A phenylalanine on one of the target's strands sat at the heart of this site, touched by both chains of an antibody Fv. The target was a bacterial protein containing a MutS-like N-terminal domain, named for the DNA mismatch repair protein. All structures and effects of substitutions were inferred by computation, not measured.

Target sequence: MIAKKLINRYKELKQQVPDCILVMQVGIFMQVMNDDAHTIAELTGLQLQMGGDVNQPVVVGGFPHSGLNKYVGLLVREGHSVAVALQDEQKERHIREIIRVEIQKL

Starting Fv: VH: EVKLEESGGGLVQPGGSMKLSCAASGFTFSKHEMNWVRQSPEKGLEWVAEIEEKSFNSAIYYAESVKERFTILRDDSKSSVYLQMNSLRAEDTGIYYCSRINIVSETRPEAAMDVWGAGTTVTVSS VL: DIQMTQSPTSLSASVGETVTITCRTSENVIFLLTWYQQKQGKSPQVLVYNAKNLADGVPSRFSGSGSGTQYSLKINSLQPEDFGTYYCQHLFDTPRTFGGGTKLEIK

Folding the sequences together gives this model.
């Protein structure tokens, strides 16, 4: 049930930033899901696993919270805007930073 | 060898104060979350507090039972973590361990509290 | 807080038997579940991390399984050195809650 709640929260936050790769804090890890997980794995070699249940399967990737700047830097260098969601003291997760890439400028 | 060593335990009266220390060696201390865990016959193992590593401003978390009475501190220059305990109660009696969280993989969400000290005993009794 | 319900609370078994200890979590901990062994007078030692990964040096007679909210530690062919207390813990969130423990006594 908690994994479903986290999956739903990821989807809610992703709707606010549909043009960004969303990385969401879960404890000491940052997580990415579905299309964003595939994108980050292709660029970084991050390993993916299946999450959720049979009724709501989700592809999930995760990396240490301490690696956040490294992964964000790699994504931005490859032209991806990134949204970072962090948890507060009540473990509620909110987007706290958006790094947008200006791909159109030459 | 990775090693943690607690000290500072002893006998203290209810309402008293005590400071525990944990000295680390054999690893890059500043890159690890550090934890205090206590143990009593009545409650078994009980997580007490965590202090995160510096890249997240050393964020601090407490068990509800010790919040506002205990303070966890770290000193990366001395590879040490501390637990200041105030307003001690009988239920705080136990063996206090420090432990690190070790990130086992940089590409998978894998971690363990893999190294523990031998513990230091705190007895809160009249 | 995530509640960890460990069962049984105590268990007696003979050398050579197979036993299973269970840990139920009130929330999905996404495989971030650790099993510890604690021998009397010693600090806890990791047996299994991330639900099913054996820590270095742990005999293959130990195995972890489970997902979501249900996890198990299985000990095949019990040895005299396996007596002690076993705990589960999650690392999904803070507080890093432990199960109540299972005391394993060898007959």
């Amino acid at each position: 049930m908690i994994a479903k709640k986290l999956i739903n929260r990821y989807k809610e936050l992703k709707q606010q930033v549909p043009d960004c790769i969303l990385v969401m804090q879960v404890g000491i890890f940052m997580q990415v899901m579905n299309d964003d997980a595939h994108t980050i794995a292709e660029l970084t070699g991050l390993q993916l696993q299946m999450g959720g249940d049979v009724n709501q399967p989700v592809v999930v990737g995760g990396f240490p919270h301490s690696g956040l700047n490294k992964y964000v830097g790699l994504l931005v260098r490859e032209g991806h805007s990134v949204a970072v969601a962090l948890q507060d003291e009540q473990k509620e997760r909110h987007i706290r930073e958006i790094i947008r890439v200006e791909i159109q400028k030459l | 060898e990775v090693k943690l060593e607690e000290s500072g335990g002893g006998l203290v009266q209810p309402g008293g104060s005590m400071k525990l220390s944990c000295a680390a060696s054999g690893f890059t201390f500043s890159k690890h979350e550090m934890n205090w865990v206590r143990q009593s016959p009545e409650k078994g193992l009980e997580w007490v507090a965590e202090i995160e590593e510096k890249s997240f401003n050393s964020a601090i978390y407490y068990a509800e039972s010790v919040k506002e009475r205990f303070t966890i501190l770290r000193d990366d220059s001395k590879s040490s973590v501390y637990l200041q305990m105030n307003s001690l109660r009988a239920e705080d009696t136990g063996i206090y361990y420090c432990s690190r969280i070790n990130i086992v993989s940089e590409t998978r969400p894998e971690a363990a509290m893999d190294v523990w000290g031998a513990g230091t005993t705190v007895t809160v009794s009249s | 807080d995530i509640q960890m319900t460990q069962s049984p609370t105590s268990l007696s078994a003979s050398v050579g038997e197979t036993v299973t200890i269970t840990c139920r979590t009130s929330e999905n901990v996404i495989f971030l579940l650790t099993w510890y062994q604690q021998k009397q007078g010693k600090s806890p030692q990791v047996l299994v991390y991330n639900a099913k990964n054996l820590a270095d040096g742990v005999p293959s007679r130990f195995s972890g399984s489970g997902s979501g909210t249900q996890y198990s530690l299985k000990i095949n062919s019990l040895q005299p050195e396996d007596f002690g207390t076993y705990y589960c813990q999650h690392l999904f969130d803070t507080p890093r809650t432990f199960g109540g423990g299972t005391k394993l006594e060898i007959k």

H: and L: mark the antibody's heavy and light chains, and unprefixed residues belong to the target. Numbering is sequential along each chain. Each variant was built from and compared with the parent, the best design up to that point.

## Variant 1: H:E33I + H:T107N

H:E33, in CDR-H1, lay against I28, while H:T107, in CDR-H3, formed a backbone-to-backbone hydrogen bond with Q47. The variant was predicted to bind far better and became the parent. H:I33 still touched I28, and H:N107 kept the bond and added L46, although H:I103 lost F29. Replacing a charge beside hydrophobic I28 plausibly helped, but either substitution could be responsible.

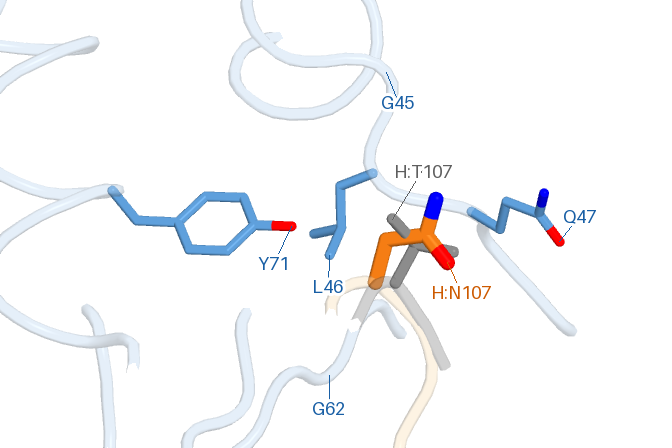
H:T107N near L46 and Q47, with the old side chain gray, the new one orange and target residues blue. In every panel, a dashed line is a polar contact in that particular model; a bond that most other predictions lack is treated as absent in the text.

## Variant 2: H:E106D + H:P109A

In CDR-H3, H:E106 made a salt bridge with K70 and a backbone hydrogen bond to Y71, and H:P109 rested on F29 and G62. This pair was predicted to be harmful. Both new residues kept those contacts, though L:F92 lost I2. Removing proline may have loosened the loop.

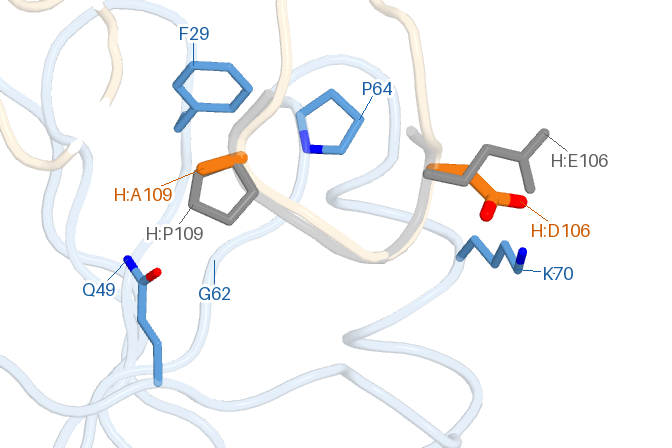
H:E106D + H:P109A with F29, G62 and K70.

## Variant 3: H:F56W + H:I103M

H:F56, in CDR-H2, touched I28 and H65, while H:I103, in CDR-H3, touched P64. Predicted to bind better, this variant became the parent. H:W56 hydrogen-bonded to H65 and packed against it, L68 and L86. H:M103 spanned I28, F29 and P64, and H:E52 gained a hydrogen bond to H65. The larger ring and flexible methionine probably covered the hydrophobic surface more fully.

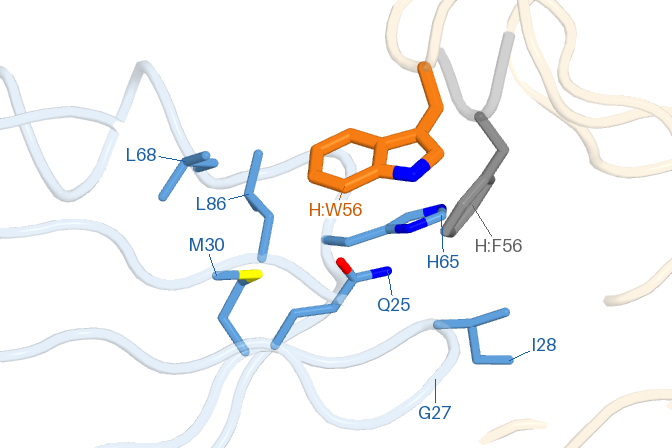
H:F56W among H65, L68 and L86.

## Variant 4: H:E53N + L:N28Y

H:E53, in CDR-H2, only grazed H65 and S66, whereas L:N28, in CDR-L1, sat against I2 and A3. Predicted binding was far worse. H:N53 remained peripheral, and L:Y28 kept A3 but lost I2. Tyrosine may fit poorly against this helix, though the lost charge could also matter.

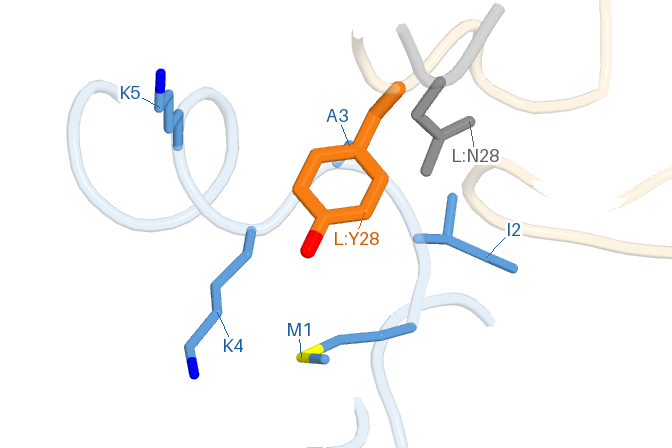
L:N28Y beside I2 and A3.

## Variant 5: H:W56L + H:I101L

H:W56 engaged H65, L68 and L86, and H:I101 brushed I28. The variant was predicted to bind worse. H:L101 settled against I28, but H:L56 touched only H65, and both H:W56's and H:E52's hydrogen bonds disappeared. New contacts from H:S55 to H65 and S66 apparently did not compensate.

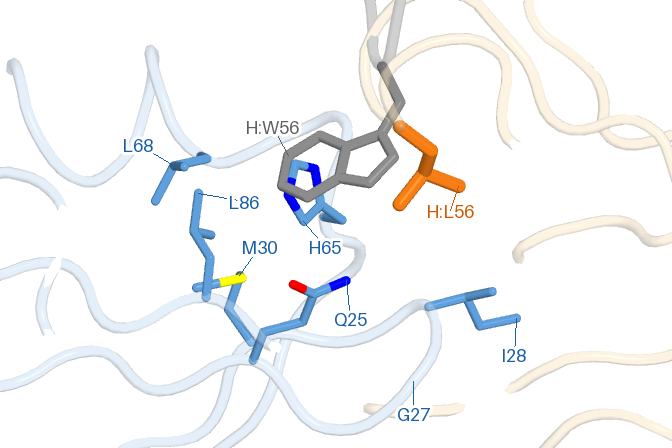
H:W56L near H65, L68 and L86.

## Variant 6: H:R108M + L:F92E

H:R108, in CDR-H3, packed against and hydrogen-bonded to Q47, and paired its backbone with that of G62. L:F92, in CDR-L3, lay on I2, L6 and V26. These substitutions were predicted to be very harmful, and the complex could not be modelled reliably. Methionine lacks arginine's hydrogen-bonding group, and glutamate would bring charge into a hydrophobic patch, so either could be the cause.

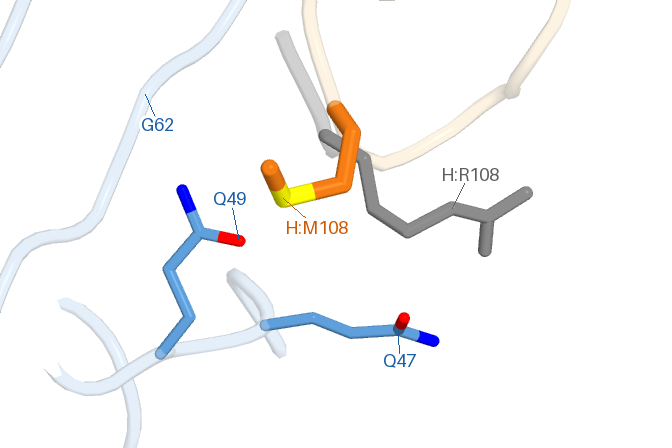
H:R108M near Q47 and G62, with the variant laid onto the parent's pose.

## Variant 7: H:W56H + H:R108D

Here the changes fell on H:W56, beside H65, and H:R108, beside Q47 and G62. The variant was predicted to bind far worse. It adopted a different pose, with H:H56 against F29, F63 and P64 and H:D108 against K91. Altering two separate footholds may have undone the original arrangement.

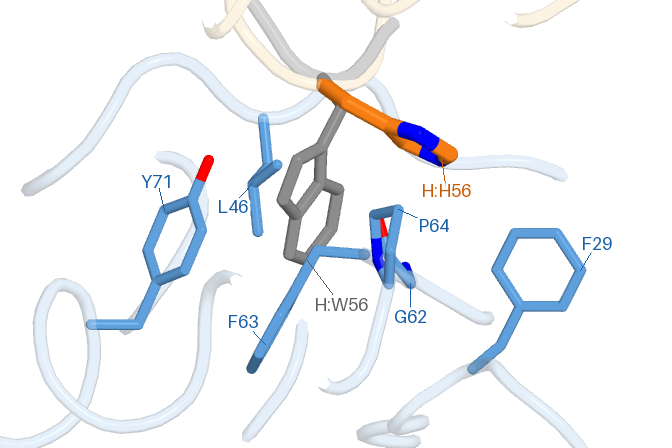
H:W56H near F29, F63 and P64, with the parent laid onto the new pose.

## Variant 8: H:E106R + H:R108G

H:E106 paired with K70, and H:R108 held Q47. The prediction was for far worse binding, with no dependable placement of the antibody. Arginine would likely repel K70, while glycine would remove a side chain from Q47 and make the loop more flexible.

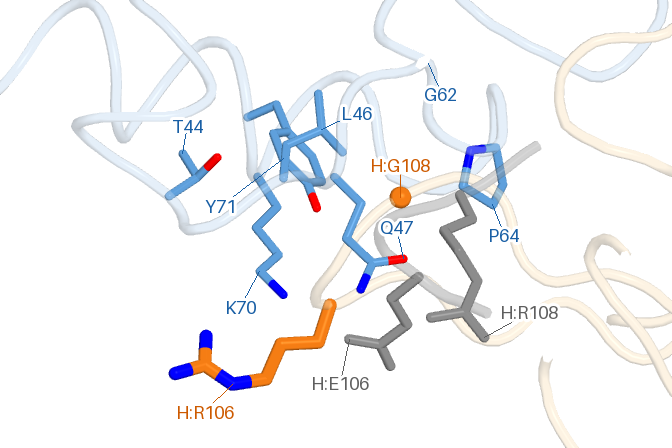
H:E106R + H:R108G with Q47, G62 and K70.

## Variant 9: H:W56T + H:P109M

H:W56 covered H65 and two leucines, while H:P109 met F29 and G62. Together the substitutions were predicted to be harmless, with no clear gain, and were not kept. H:T56 touched only H65 and S66, and H:E52 lost its bond. However, H:M109 added Q31 and H:E53 hydrogen-bonded to S66, so gains may have offset losses.

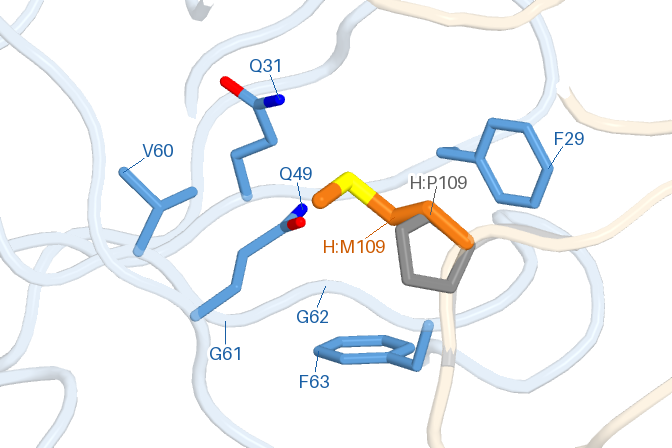
H:P109M near F29, Q31 and G62.

## Variant 10: H:I33P + H:S55K

H:I33 leaned on I28, and H:S55, in CDR-H2, scarcely reached S66. This combination was predicted to bind far worse. H:K55 hydrogen-bonded to the backbone of S66, but H:P33 had no consistent target contact, H:M103 lost F29 and H:E52 lost its bond to H65. Proline may have left I28 less covered and distorted the neighboring backbone.

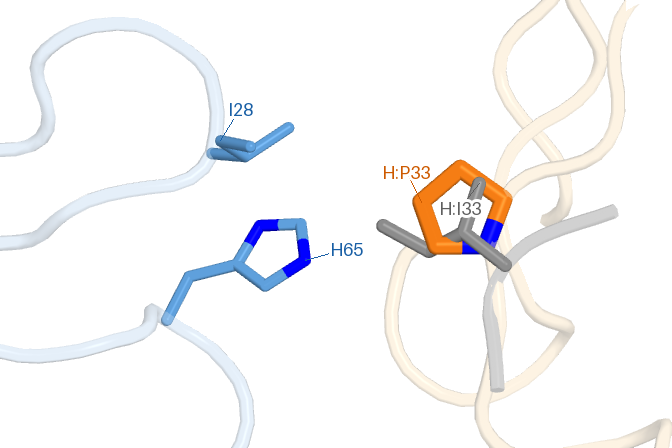
H:I33P near I28 and H65.

## Variant 11: H:E106K + L:N28S

H:E106 supplied the salt bridge to K70, and L:N28 contacted I2 and A3. The pair was predicted to be strongly harmful. H:K106 lost the bridge and the bond to Y71, while L:S28 touched M1 instead of the helix. As in variant 8, a positive charge facing K70 was a likely cause, though neither variant tested it alone.

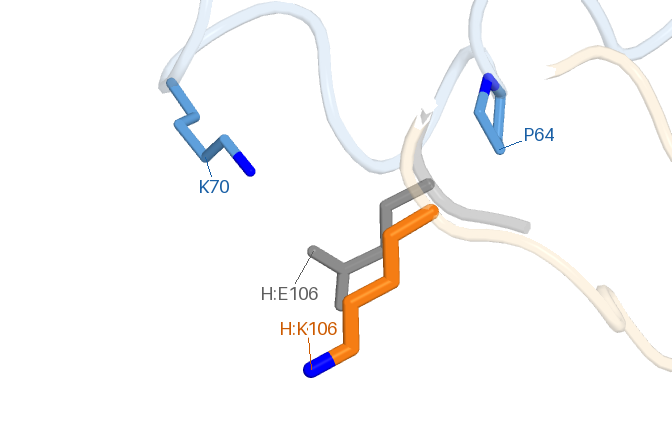
H:E106K near P64 and K70.

## Variant 12: H:E106D + H:P109M

The parent had H:E106 at K70 and Y71, and H:P109 at F29 and G62. Predicted binding was about the same, so the parent stayed. H:D106 preserved the salt bridge, and H:M109 again reached Q31. The contrast with variant 2 suggests that methionine suits H:109 better than alanine, although the two variants had different parents.

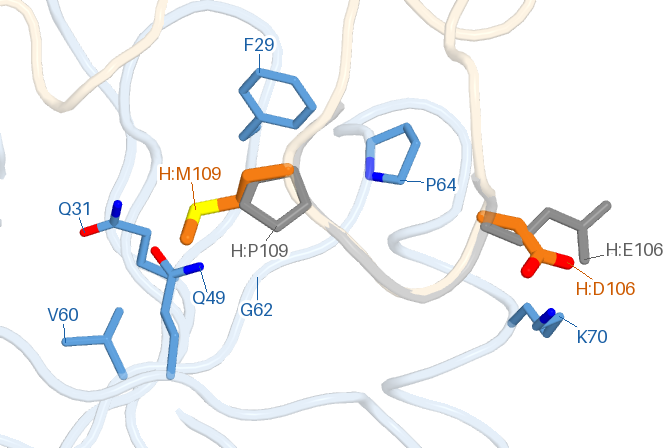
H:E106D + H:P109M with F29, Q31 and K70.

## Variant 13: H:S105K + H:N107S

In CDR-H3, H:S105 skimmed P64, while H:N107 packed against L46 and Q47. The variant was predicted to bind worse. H:K105 stayed marginal, and H:S107 kept L46 and the backbone bond but no longer packed against Q47. H:R108 also lost its backbone bond to G62, suggesting a shift in the loop.

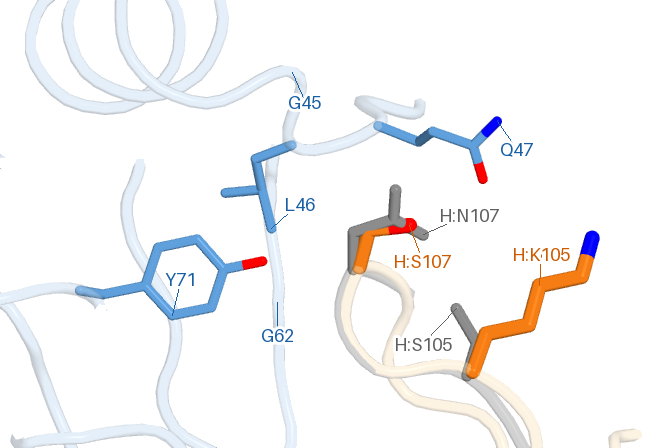
H:N107S beside L46 and Q47.

## Variant 14: H:P109Y + H:E110Y

H:P109 fitted against F29 and G62, and its neighbor H:E110 only just reached F29. Two tyrosines here were predicted to be very harmful, and no credible pose emerged. Methionine had been accommodated at H:109, but adjacent rigid rings may have crowded the surface.

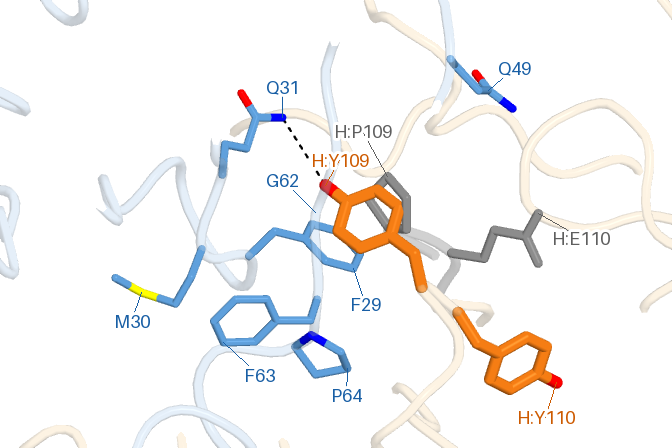
H:P109Y + H:E110Y near F29 and G62.

## Variant 15: H:W56Q + H:M103I

H:W56 reached H65, L68 and L86, and H:M103 bridged I28, F29 and P64. Binding was predicted to be worse. H:Q56 still hydrogen-bonded to H65 but missed both leucines, H:I103 retained only P64, and H:E52 lost its bond. Reduced hydrophobic coverage was a plausible reason.

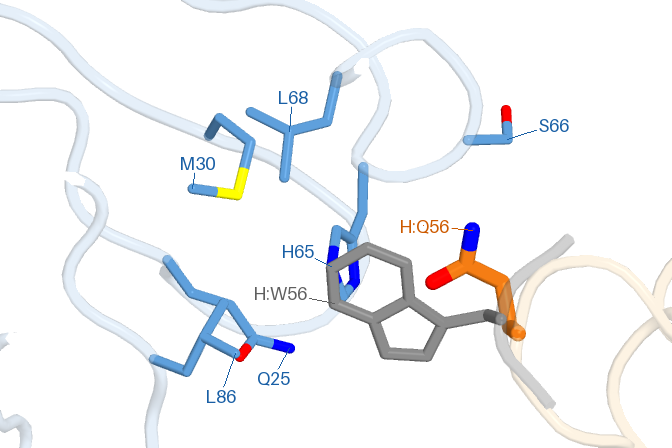
H:W56Q near H65, L68 and L86.

## Variant 16: H:V104A + L:F92Y

H:V104, in CDR-H3, had no persistent target contact, while L:F92 nestled against I2, L6 and V26. These modest changes were predicted to bind far worse than the parent. H:A104 also stayed clear of the target, and L:Y92 lost I2. The hydroxyl may be unwelcome in this patch, but the contacts do not explain so large a drop.

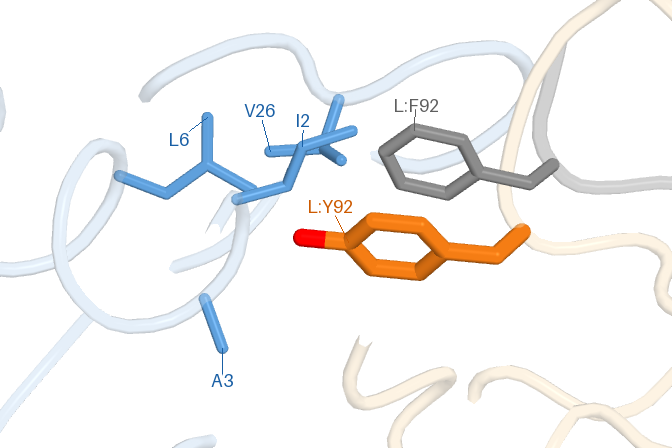
L:F92Y among I2, L6 and V26.

## Variant 17: H:W56Y + H:N107L

H:W56 lay across H65, L68 and L86, and H:N107 against L46 and Q47. The substitutions were predicted to be harmful. H:Y56 hydrogen-bonded to the target backbone around I28, H65 and S66 but left the leucines. As in variant 13, H:107 stopped packing against Q47 and H:R108 lost its bond to G62, hinting that asparagine helps position the loop.

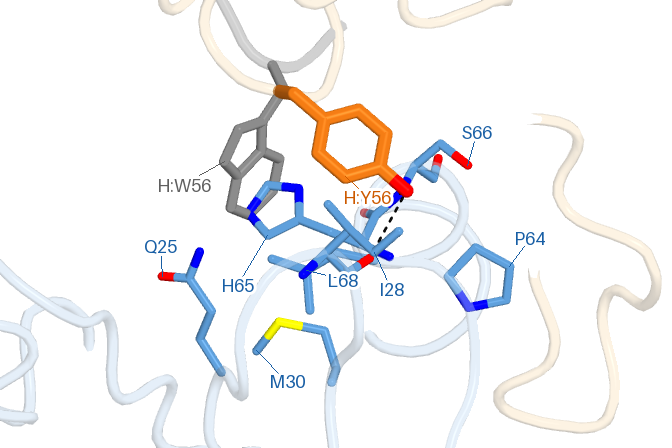
H:W56Y near I28, H65 and S66.

## What this target wants from a binder

The best design was variant 3, carrying H:E33I + H:F56W + H:I103M + H:T107N. It had a confidently modelled interface and was predicted to bind far better than the starting Fv.

Final Fv: VH: EVKLEESGGGLVQPGGSMKLSCAASGFTFSKHIMNWVRQSPEKGLEWVAEIEEKSWNSAIYYAESVKERFTILRDDSKSSVYLQMNSLRAEDTGIYYCSRINMVSENRPEAAMDVWGAGTTVTVSS VL: DIQMTQSPTSLSASVGETVTITCRTSENVIFLLTWYQQKQGKSPQVLVYNAKNLADGVPSRFSGSGSGTQYSLKINSLQPEDFGTYYCQHLFDTPRTFGGGTKLEIK

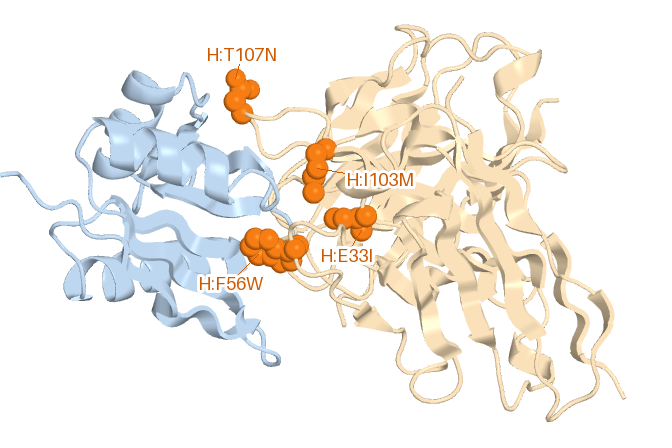
The final complex, with the target pale blue, the antibody pale orange and side chains that differ from the start as orange spheres.

Because substitutions came in pairs, individual preferences remain inferences. The predictions favor hydrophobic cover over I28, F29 and P64, supplied by H:I33, H:M103 and proline or methionine at H:109. Tryptophan at H:56 was the only residue tried there that reached L68 and L86, though threonine was tolerated alongside H:M109.

Along the polar edge, they favor an acid at H:106 facing K70, with H:N107 and H:R108 holding Q47 and G62. On the light chain, they favor keeping L:N28 against I2 and A3, and L:F92 against I2, L6 and V26. L:L32 on F29, and L:D93 and L:T94 on K91, completed the interface but were never varied.

The predictions argue against a positive charge at H:106, replacing H:R108, proline at H:33, paired tyrosines at H:109 and H:110, and polar groups at L:92.